# Side-chain swaps in a minibinder against FlgN

The target was the flagellar biosynthesis protein FlgN.

Target sequence: MKVDNDKAAMACAELSESLWRVRDLLELLAYRVEVQRALVETGRATWIARSTREVDQLLQQIRTAELMRAIETAPAAQALMLSDDASLGEIAAAAPAPWDHVIAEHRHALLEATSDLTQAALANRDLLANGARAVEDVLAQFSGPHTSSTYSAAGTPEHDPTRRLFDQSS

Starting binder sequence: MDEEEILREELRFLIELFKTTGKINDIVIFIFYLAKDPDDEDVERFFEELEKYNKEDDKELERLEKARKKREK

Folding the sequences together gives this model.
Amino acid sequence: MKVDNDKAAMACAELSESLWRVRDLLELLAYRVEVQRALVETGRATWIARSTREVDQLLQQIRTAELMRAIETAPAAQALMLSDDASLGEIAAAAPAPWDHVIAEHRHALLEATSDLTQAALANRDLLANGARAVEDVLAQFSGPHTSSTYSAAGTPEHDPTRRLFDQSS
Amino acid sequence: MDEEEILREELRFLIELFKTTGKINDIVIFIFYLAKDPDDEDVERFFEELEKYNKEDDKELERLEKARKKREK
């Protein structure tokens, strides 16, 4: 039984188009994560809520794009006589030229993009967690049991660097 | 404006950003799983590290939400 190269090429072209969409959105997400970090570090609180909405909207777009990509994987896998859930590596290995190289490049780019995003998200996680802890320590002065309220004025909020990043410059 | 109200709003924003960071990891895991080679040991280590970080995120988010709700009383 032989692979129909014309059918495989057409299915790989459609898969490649959907992979480009996922890659473009991941690149935009990496940029917006860097913007979000910069806003937190420079205390631009007025823009932080907008940045959060933009990231949430982008994550929804990425989910939709990935669903479309998953749908396009099945025709490509079928044309190559692979399982419907074949990996991109398996598709690249079986695909006719030039799609073997095209799909392999998509795979490399996706792995690199996900690695880069993970590192950016981890860095942002620590920044945000430390900032939130600093804010909650200050808030404890207003609503906790009396035993620490006055005492905690002894320098908890004024030397927190994350709090300075959220300070309004007015 | 009440300094306590400003700080409560600031805490809310930070927690929402933290949640958004966790959503990024979820998308990354889904896409990475589809793109990985089945036999790549470096990929398996990356996946294990990512799951470890997600577990730490869940713990930290739970702690922060508890602290926020306590402050709202």

All structures and binding effects described here were computed, and only experiments could confirm them.

## V28H+F30M

Predicted affinity was lower for V28H+F30M than for the starting design. In the binder's first helix, V28 had rested against target T114 and L117, and F30 against target E66. The mutant could not be placed reliably. A larger, polar histidine may have fitted poorly in the valine's space, but neither swap was tested alone.

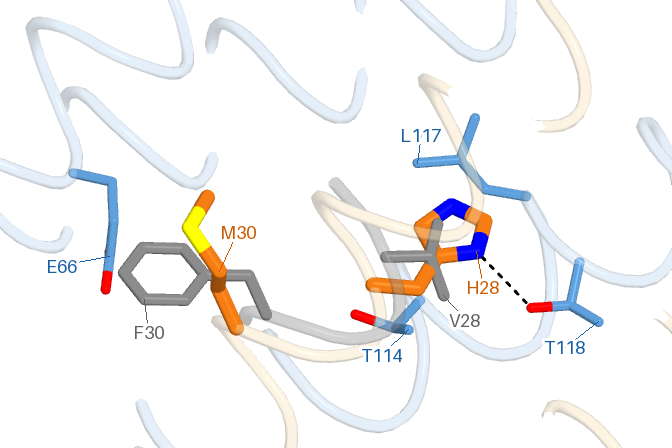
V28H+F30M is shown with old side chains in gray, new ones in orange and target E66, T114, L117 and T118 in blue. Dashes in these pictures mark polar contacts in a single prediction; only those that persist from model to model count as bonds in the text.

## E10I+D57Y

E10I+D57Y left predicted affinity about the same. Binder I10 only grazed target V135, which the glutamate had contacted. In the binder's second helix, Y57 gave up the aspartate's salt bridge to target R125, suggesting that this charge pair was dispensable here.

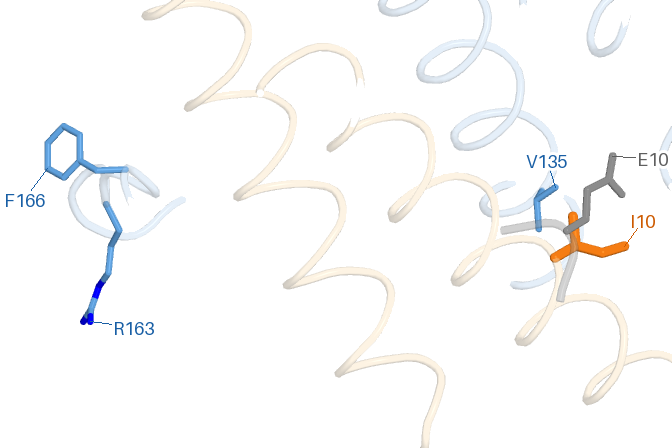
E10I is shown with target V135, R163 and F166.

## F18L+I31R

With F18L+I31R, predicted affinity was lower. Binder F18 had lain against target R125 and A129, and I31 against target L26, E66 and T114. No dependable complex emerged. Placing a charge beside target L26 or shrinking the aromatic side chain could each have been costly.

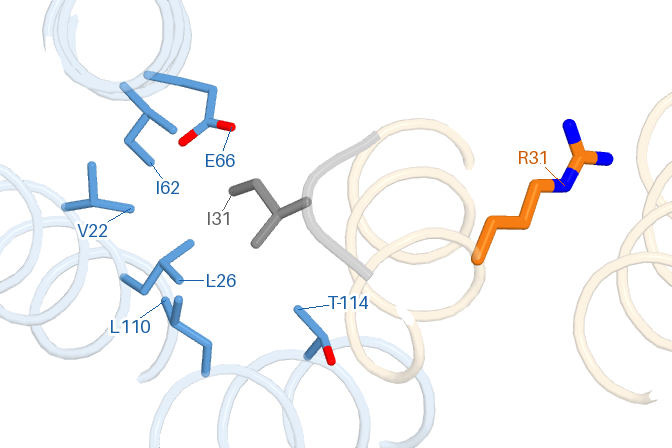
I31R is overlaid on the earlier design's pose, with target V22, L26, I62, E66, L110 and T114.

## L14V+R71H

The L14V+R71H mutant had essentially unchanged predicted affinity. Binder V14 kept target A132 and traded G131 for L128, L165 and F166, while binder H71 met target L139 and A140 as the arginine had. These swaps were not kept.

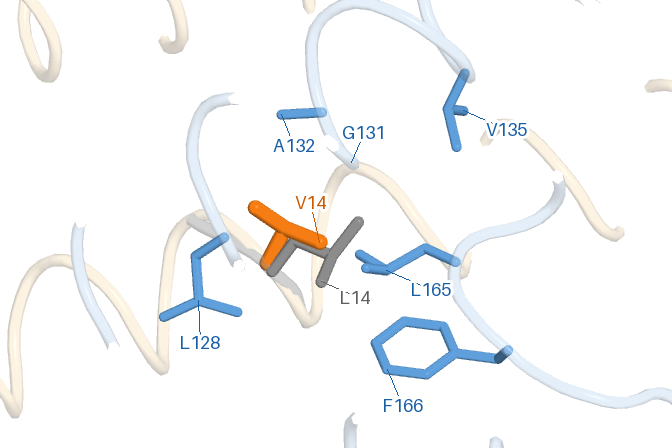
L14V appears among target L128, G131, A132, L165 and F166.

## E4K+T21L

E4K+T21L made little difference to predicted affinity. Binder position 4 touched target F142 with either charge. The larger binder L21 added target N124 and L128, but losses elsewhere, including binder E56's salt bridge to target R125, may have offset this.

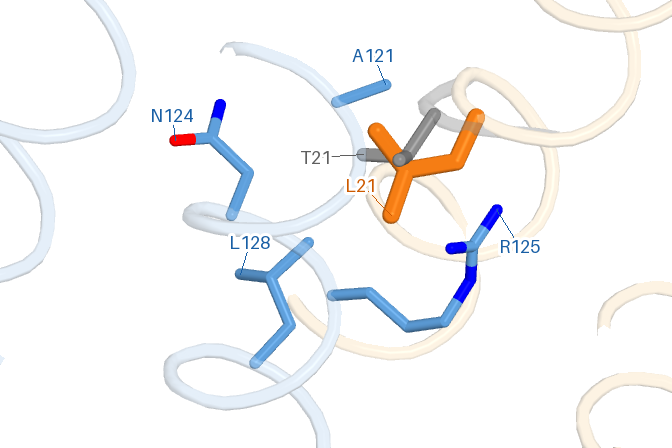
T21L is shown with target A121, N124, R125 and L128.

## I24M+L34F+L50K

Predicted affinity fell with I24M+L34F+L50K. Binder I24 had nestled among target L29, V55 and L59, while binder L34 and L50 had met target E66 and T118, respectively. The mutant's placement was uncertain, so a poorer hydrophobic fit or an unwelcome lysine charge remained only possibilities.

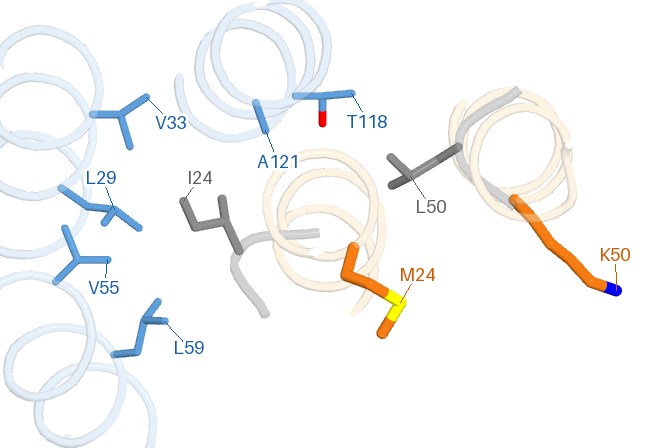
I24M+L50K is overlaid on the earlier design's pose, with target L29, V55, L59 and T118.

## I27E+L34Y

I27E+L34Y lowered predicted affinity. Binder I27 had contacted target L59, I62 and R63, and L34 had contacted target E66. No reliable binding mode was found. Glutamate may have been hard to strip of water on this largely hydrophobic patch, though the bulky tyrosine could also have contributed.

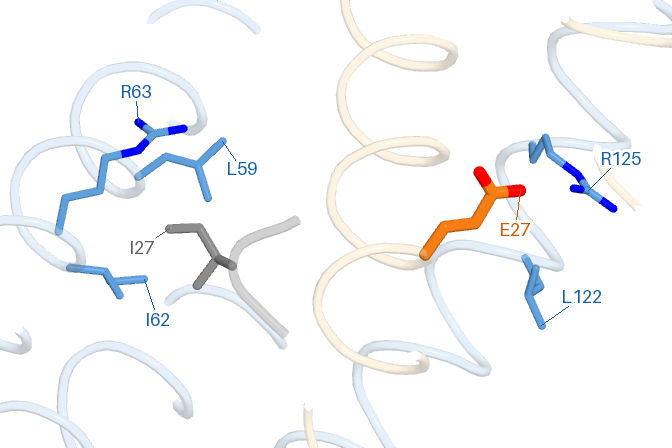
I27E is overlaid on the earlier design's pose, with target L59, I62 and R63.

## F18E+A35W+E56D

For F18E+A35W+E56D, predicted affinity was far lower. The swaps put a charge where binder F18 had met target R125 and A129, placed a large ring where A35 had met target L111, and shortened an acid paired with target R125. Without a trustworthy complex, the cause stayed open.

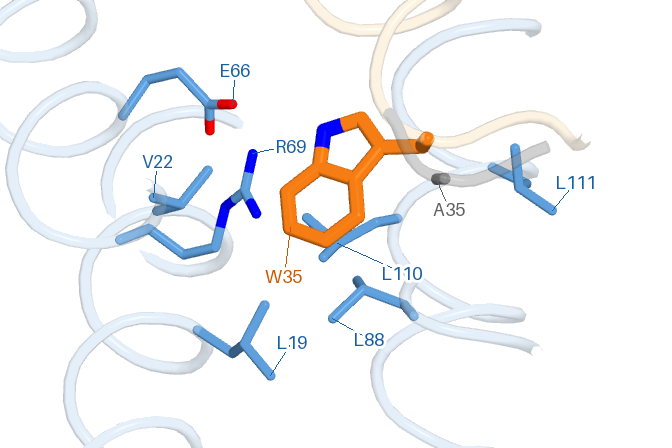
A35W is shown with target L19, V22, L88, L110 and L111.

## A35L+R71H

For A35L+R71H, predicted affinity was higher, and this mutant replaced the start as the best design so far. At the end of the binder's first helix, L35 lay against target R107, L110 and L111, where alanine had offered an L111 contact and a backbone hydrogen bond to R107. Binder H71 retained target L139. Leucine plausibly filled the hydrophobic space better, although A35L was never tested alone.

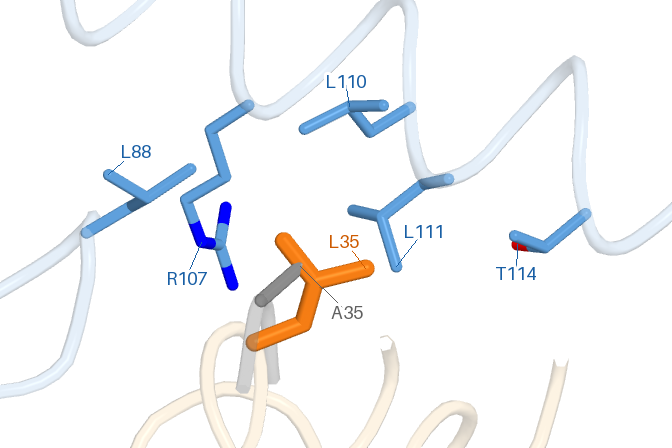
A35L appears with target L88, R107, L110 and L111.

## F13L+T20N+L34M

F13L+T20N+L34M raised predicted affinity and was carried forward. Binder N20 kept target V55 and added hydrogen bonds to Q36 and D56, as suits an amide that can both donate and accept. Binder L13 retained target A49 but lost I48, and M34 retained target R69 but lost L88 in this model. The hydrogen bonds offered a plausible, unproven reason for the gain.

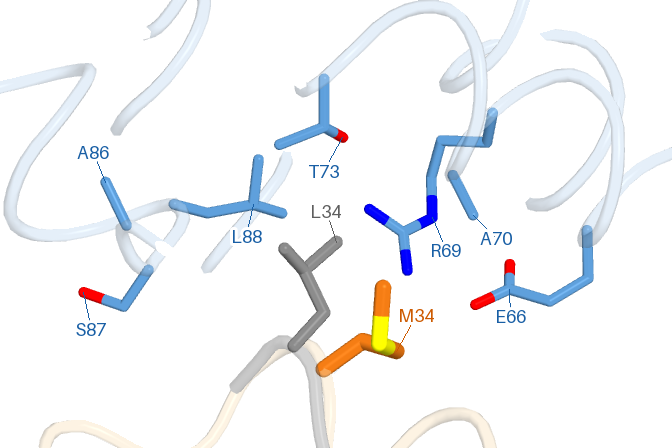
L34M is shown with target E66, R69, S87 and L88.

## L11V+L14R

Predicted affinity was far lower with L11V+L14R than for the best design so far. The shorter binder V11 lost target A132 and L139, touching V135 instead. Binder R14 still faced target G131 and A132, which offered no countercharge. Both changes may have undermined a hydrophobic stretch of the interface.

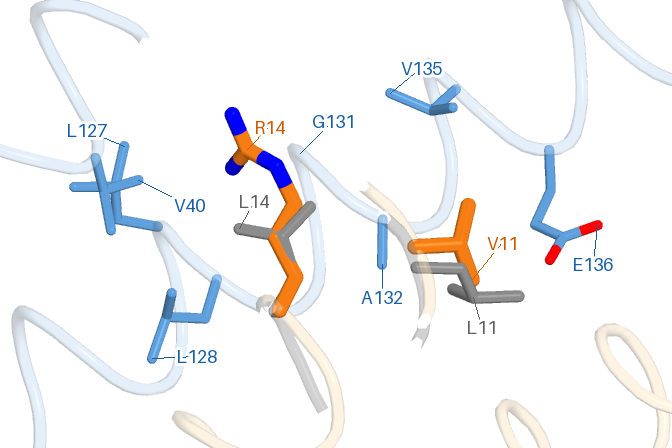
L11V+L14R appears with target L128, G131, A132, V135 and E136.

## T21W+F30N+F32Y

T21W+F30N+F32Y gave about the same predicted affinity and was not retained. Binder W21 added target L122 and R125, and Y32 hydrogen-bonded to target T114, while binder N30 and I31 largely lost target E66. Gains and losses may have cancelled.

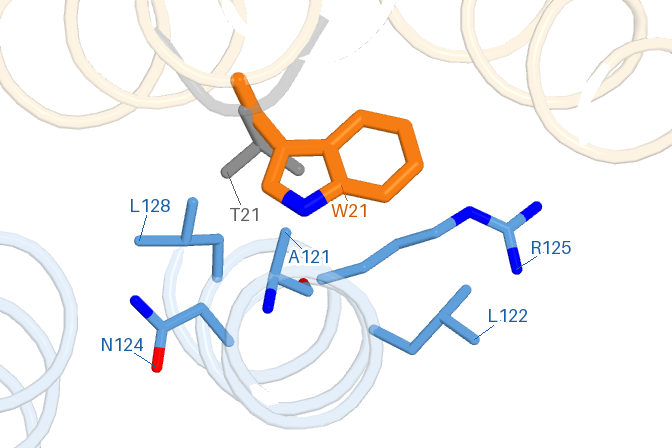
T21W is shown with target A121, L122, N124 and R125.

## L17G+Y53N

The L17G+Y53N mutant had higher predicted affinity and became the best design so far. Binder L17 had contacted target Q36 and L128, whereas glycine only brushed T52 and L128. Binder N53 lost the tyrosine's contact with target L122, and binder N20 lost its hydrogen bond to target Q36. These losses did not explain the improvement.

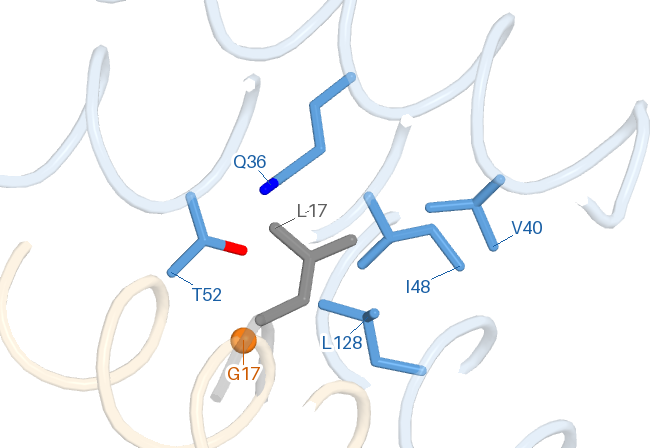
L17G appears with target Q36, I48, T52 and L128.

## E10A+K23G+N54K

Predicted affinity rose with E10A+K23G+N54K, and all three swaps were kept. Binder A10 lost target A45 and only skimmed V135, G23 gave up a salt bridge to target D56, and position 54 had no lasting target contact in either form. Binder N20 regained its hydrogen bond to target Q36, but the contacts otherwise left the gain unexplained.

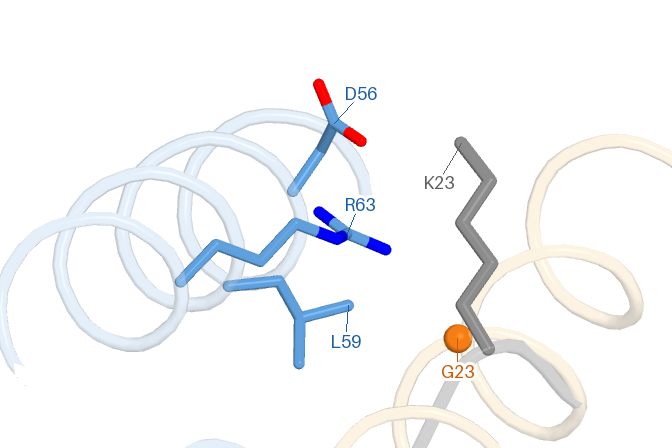
K23G is shown with target D56, L59 and R63.

## D37P+E49L+H71V

D37P+E49L+H71V resulted in lower predicted affinity. Binder V71 kept target L139 but lost A140 and the hydrogen bond to S143, which a valine side chain cannot make. Binder positions 37 and 49 had little or no target contact, yet near the new loop proline, binder M34 and L35 lost backbone hydrogen bonds to target L88 and R107. Either region could have been responsible.

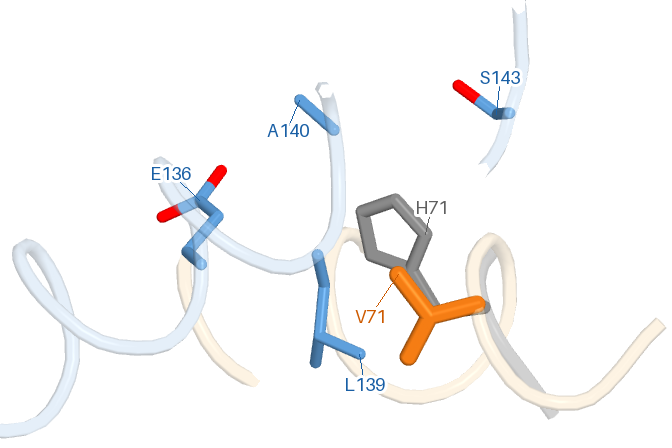
H71V appears with target E136, L139, A140 and S143.

## L7I+A67Q

Predicted affinity held roughly steady with L7I+A67Q, which was not kept. Binder I7 lost target V135 but preserved V138, L139, F142 and F166, consistent with a conservative hydrophobic swap. Binder Q67 met target E136 as alanine had.

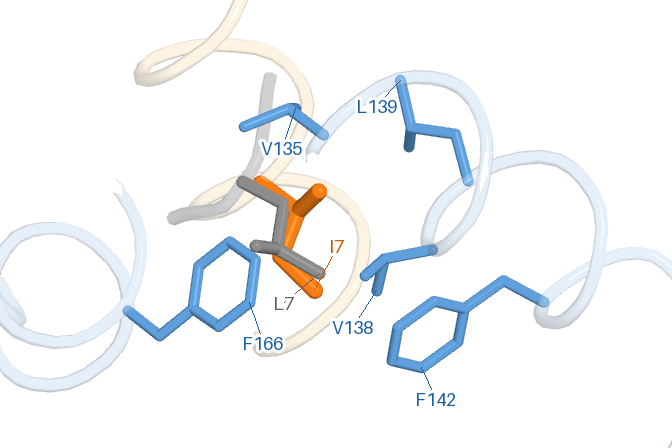
L7I is shown with target V135, V138, L139, F142 and F166.

## K36G+D40E+F46L

The K36G+D40E+F46L mutant had lower predicted affinity. In the binder's second helix, L46 kept target S115 and T118 but no longer reached T114. The swapped loop residues had little or no target contact, though binder M34 and L35 lost their backbone hydrogen bonds to the target. A looser loop or the missing ring may have mattered.

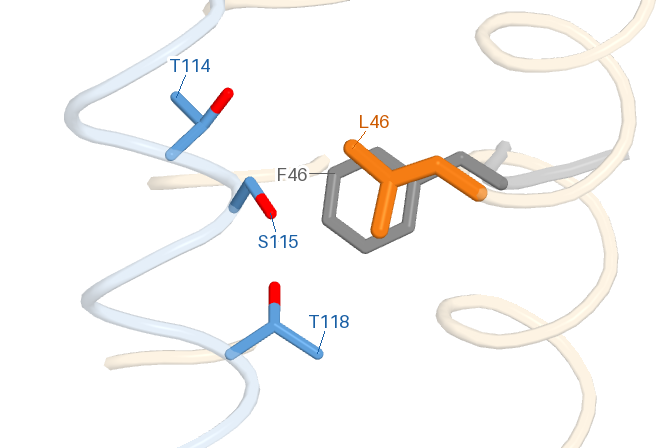
F46L appears with target T114, S115 and T118.

## D37P+F46L+E60S

With D37P+F46L+E60S, predicted affinity was far lower. Binder L46 only grazed target T118, S60 lost the glutamate's salt bridge to target R133, and P37 remained marginal to target R107. Binder M34 also lost its backbone hydrogen bond to target L88. Weakening several separate sites at once may explain the size of the drop.

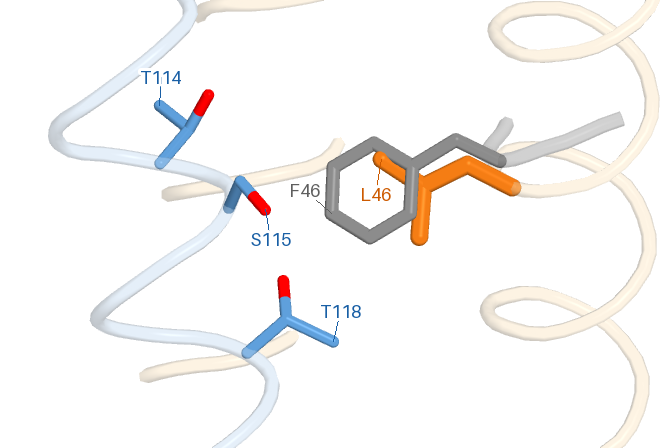
F46L is shown beside target T114, S115 and T118.

## The combined swaps

The best design overall carried E10A+F13L+L17G+T20N+K23G+L34M+A35L+Y53N+N54K+R71H. Its predicted affinity was far higher than that of the start, and its interface was modelled with confidence.

Final binder sequence: MDEEEILREALRLLIEGFKNTGGINDIVIFIFYMLKDPDDEDVERFFEELEKNKKEDDKELERLEKARKKHEK

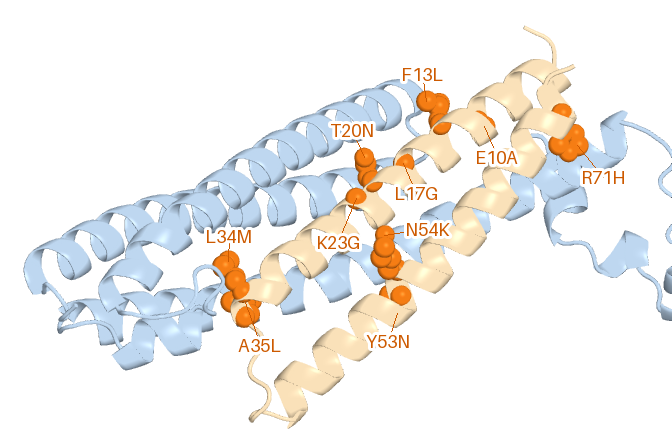
The whole final complex is shown with the target in pale blue, the binder in pale orange and side chains that differ from the start as orange spheres.

## What FlgN wanted from a binder

The predictions favored a long hydrophobic face on the binder's first helix. Binder L7, L11, L14 and F18 covered the target helix from R125 to F142, while binder I24, I27, V28 and I31 met target L29, I62, T114 and L26, respectively. At binder position 35, the favored designs had leucine against target L110 and L111. On the second helix, they kept aromatic F46 and aliphatic L50 against target T118.

They also favored selected polar contacts: binder N20 with target Q36, binder E60 with target R133, binder H71 with target S143, and backbone hydrogen bonds from binder M34 and L35 to target L88 and R107. Binder positions 10, 17 and 23 did well with small residues, and position 21 tolerated large ones.

The predictions disfavored mutants that put charges at the binder's hydrophobic positions 14, 18, 27, 31 or 50, as well as those with histidine at 28, leucine at 46, or glycine at 36 or proline at 37 in the loop. Because every mutant combined swaps, these preferences remained inferences about individual positions.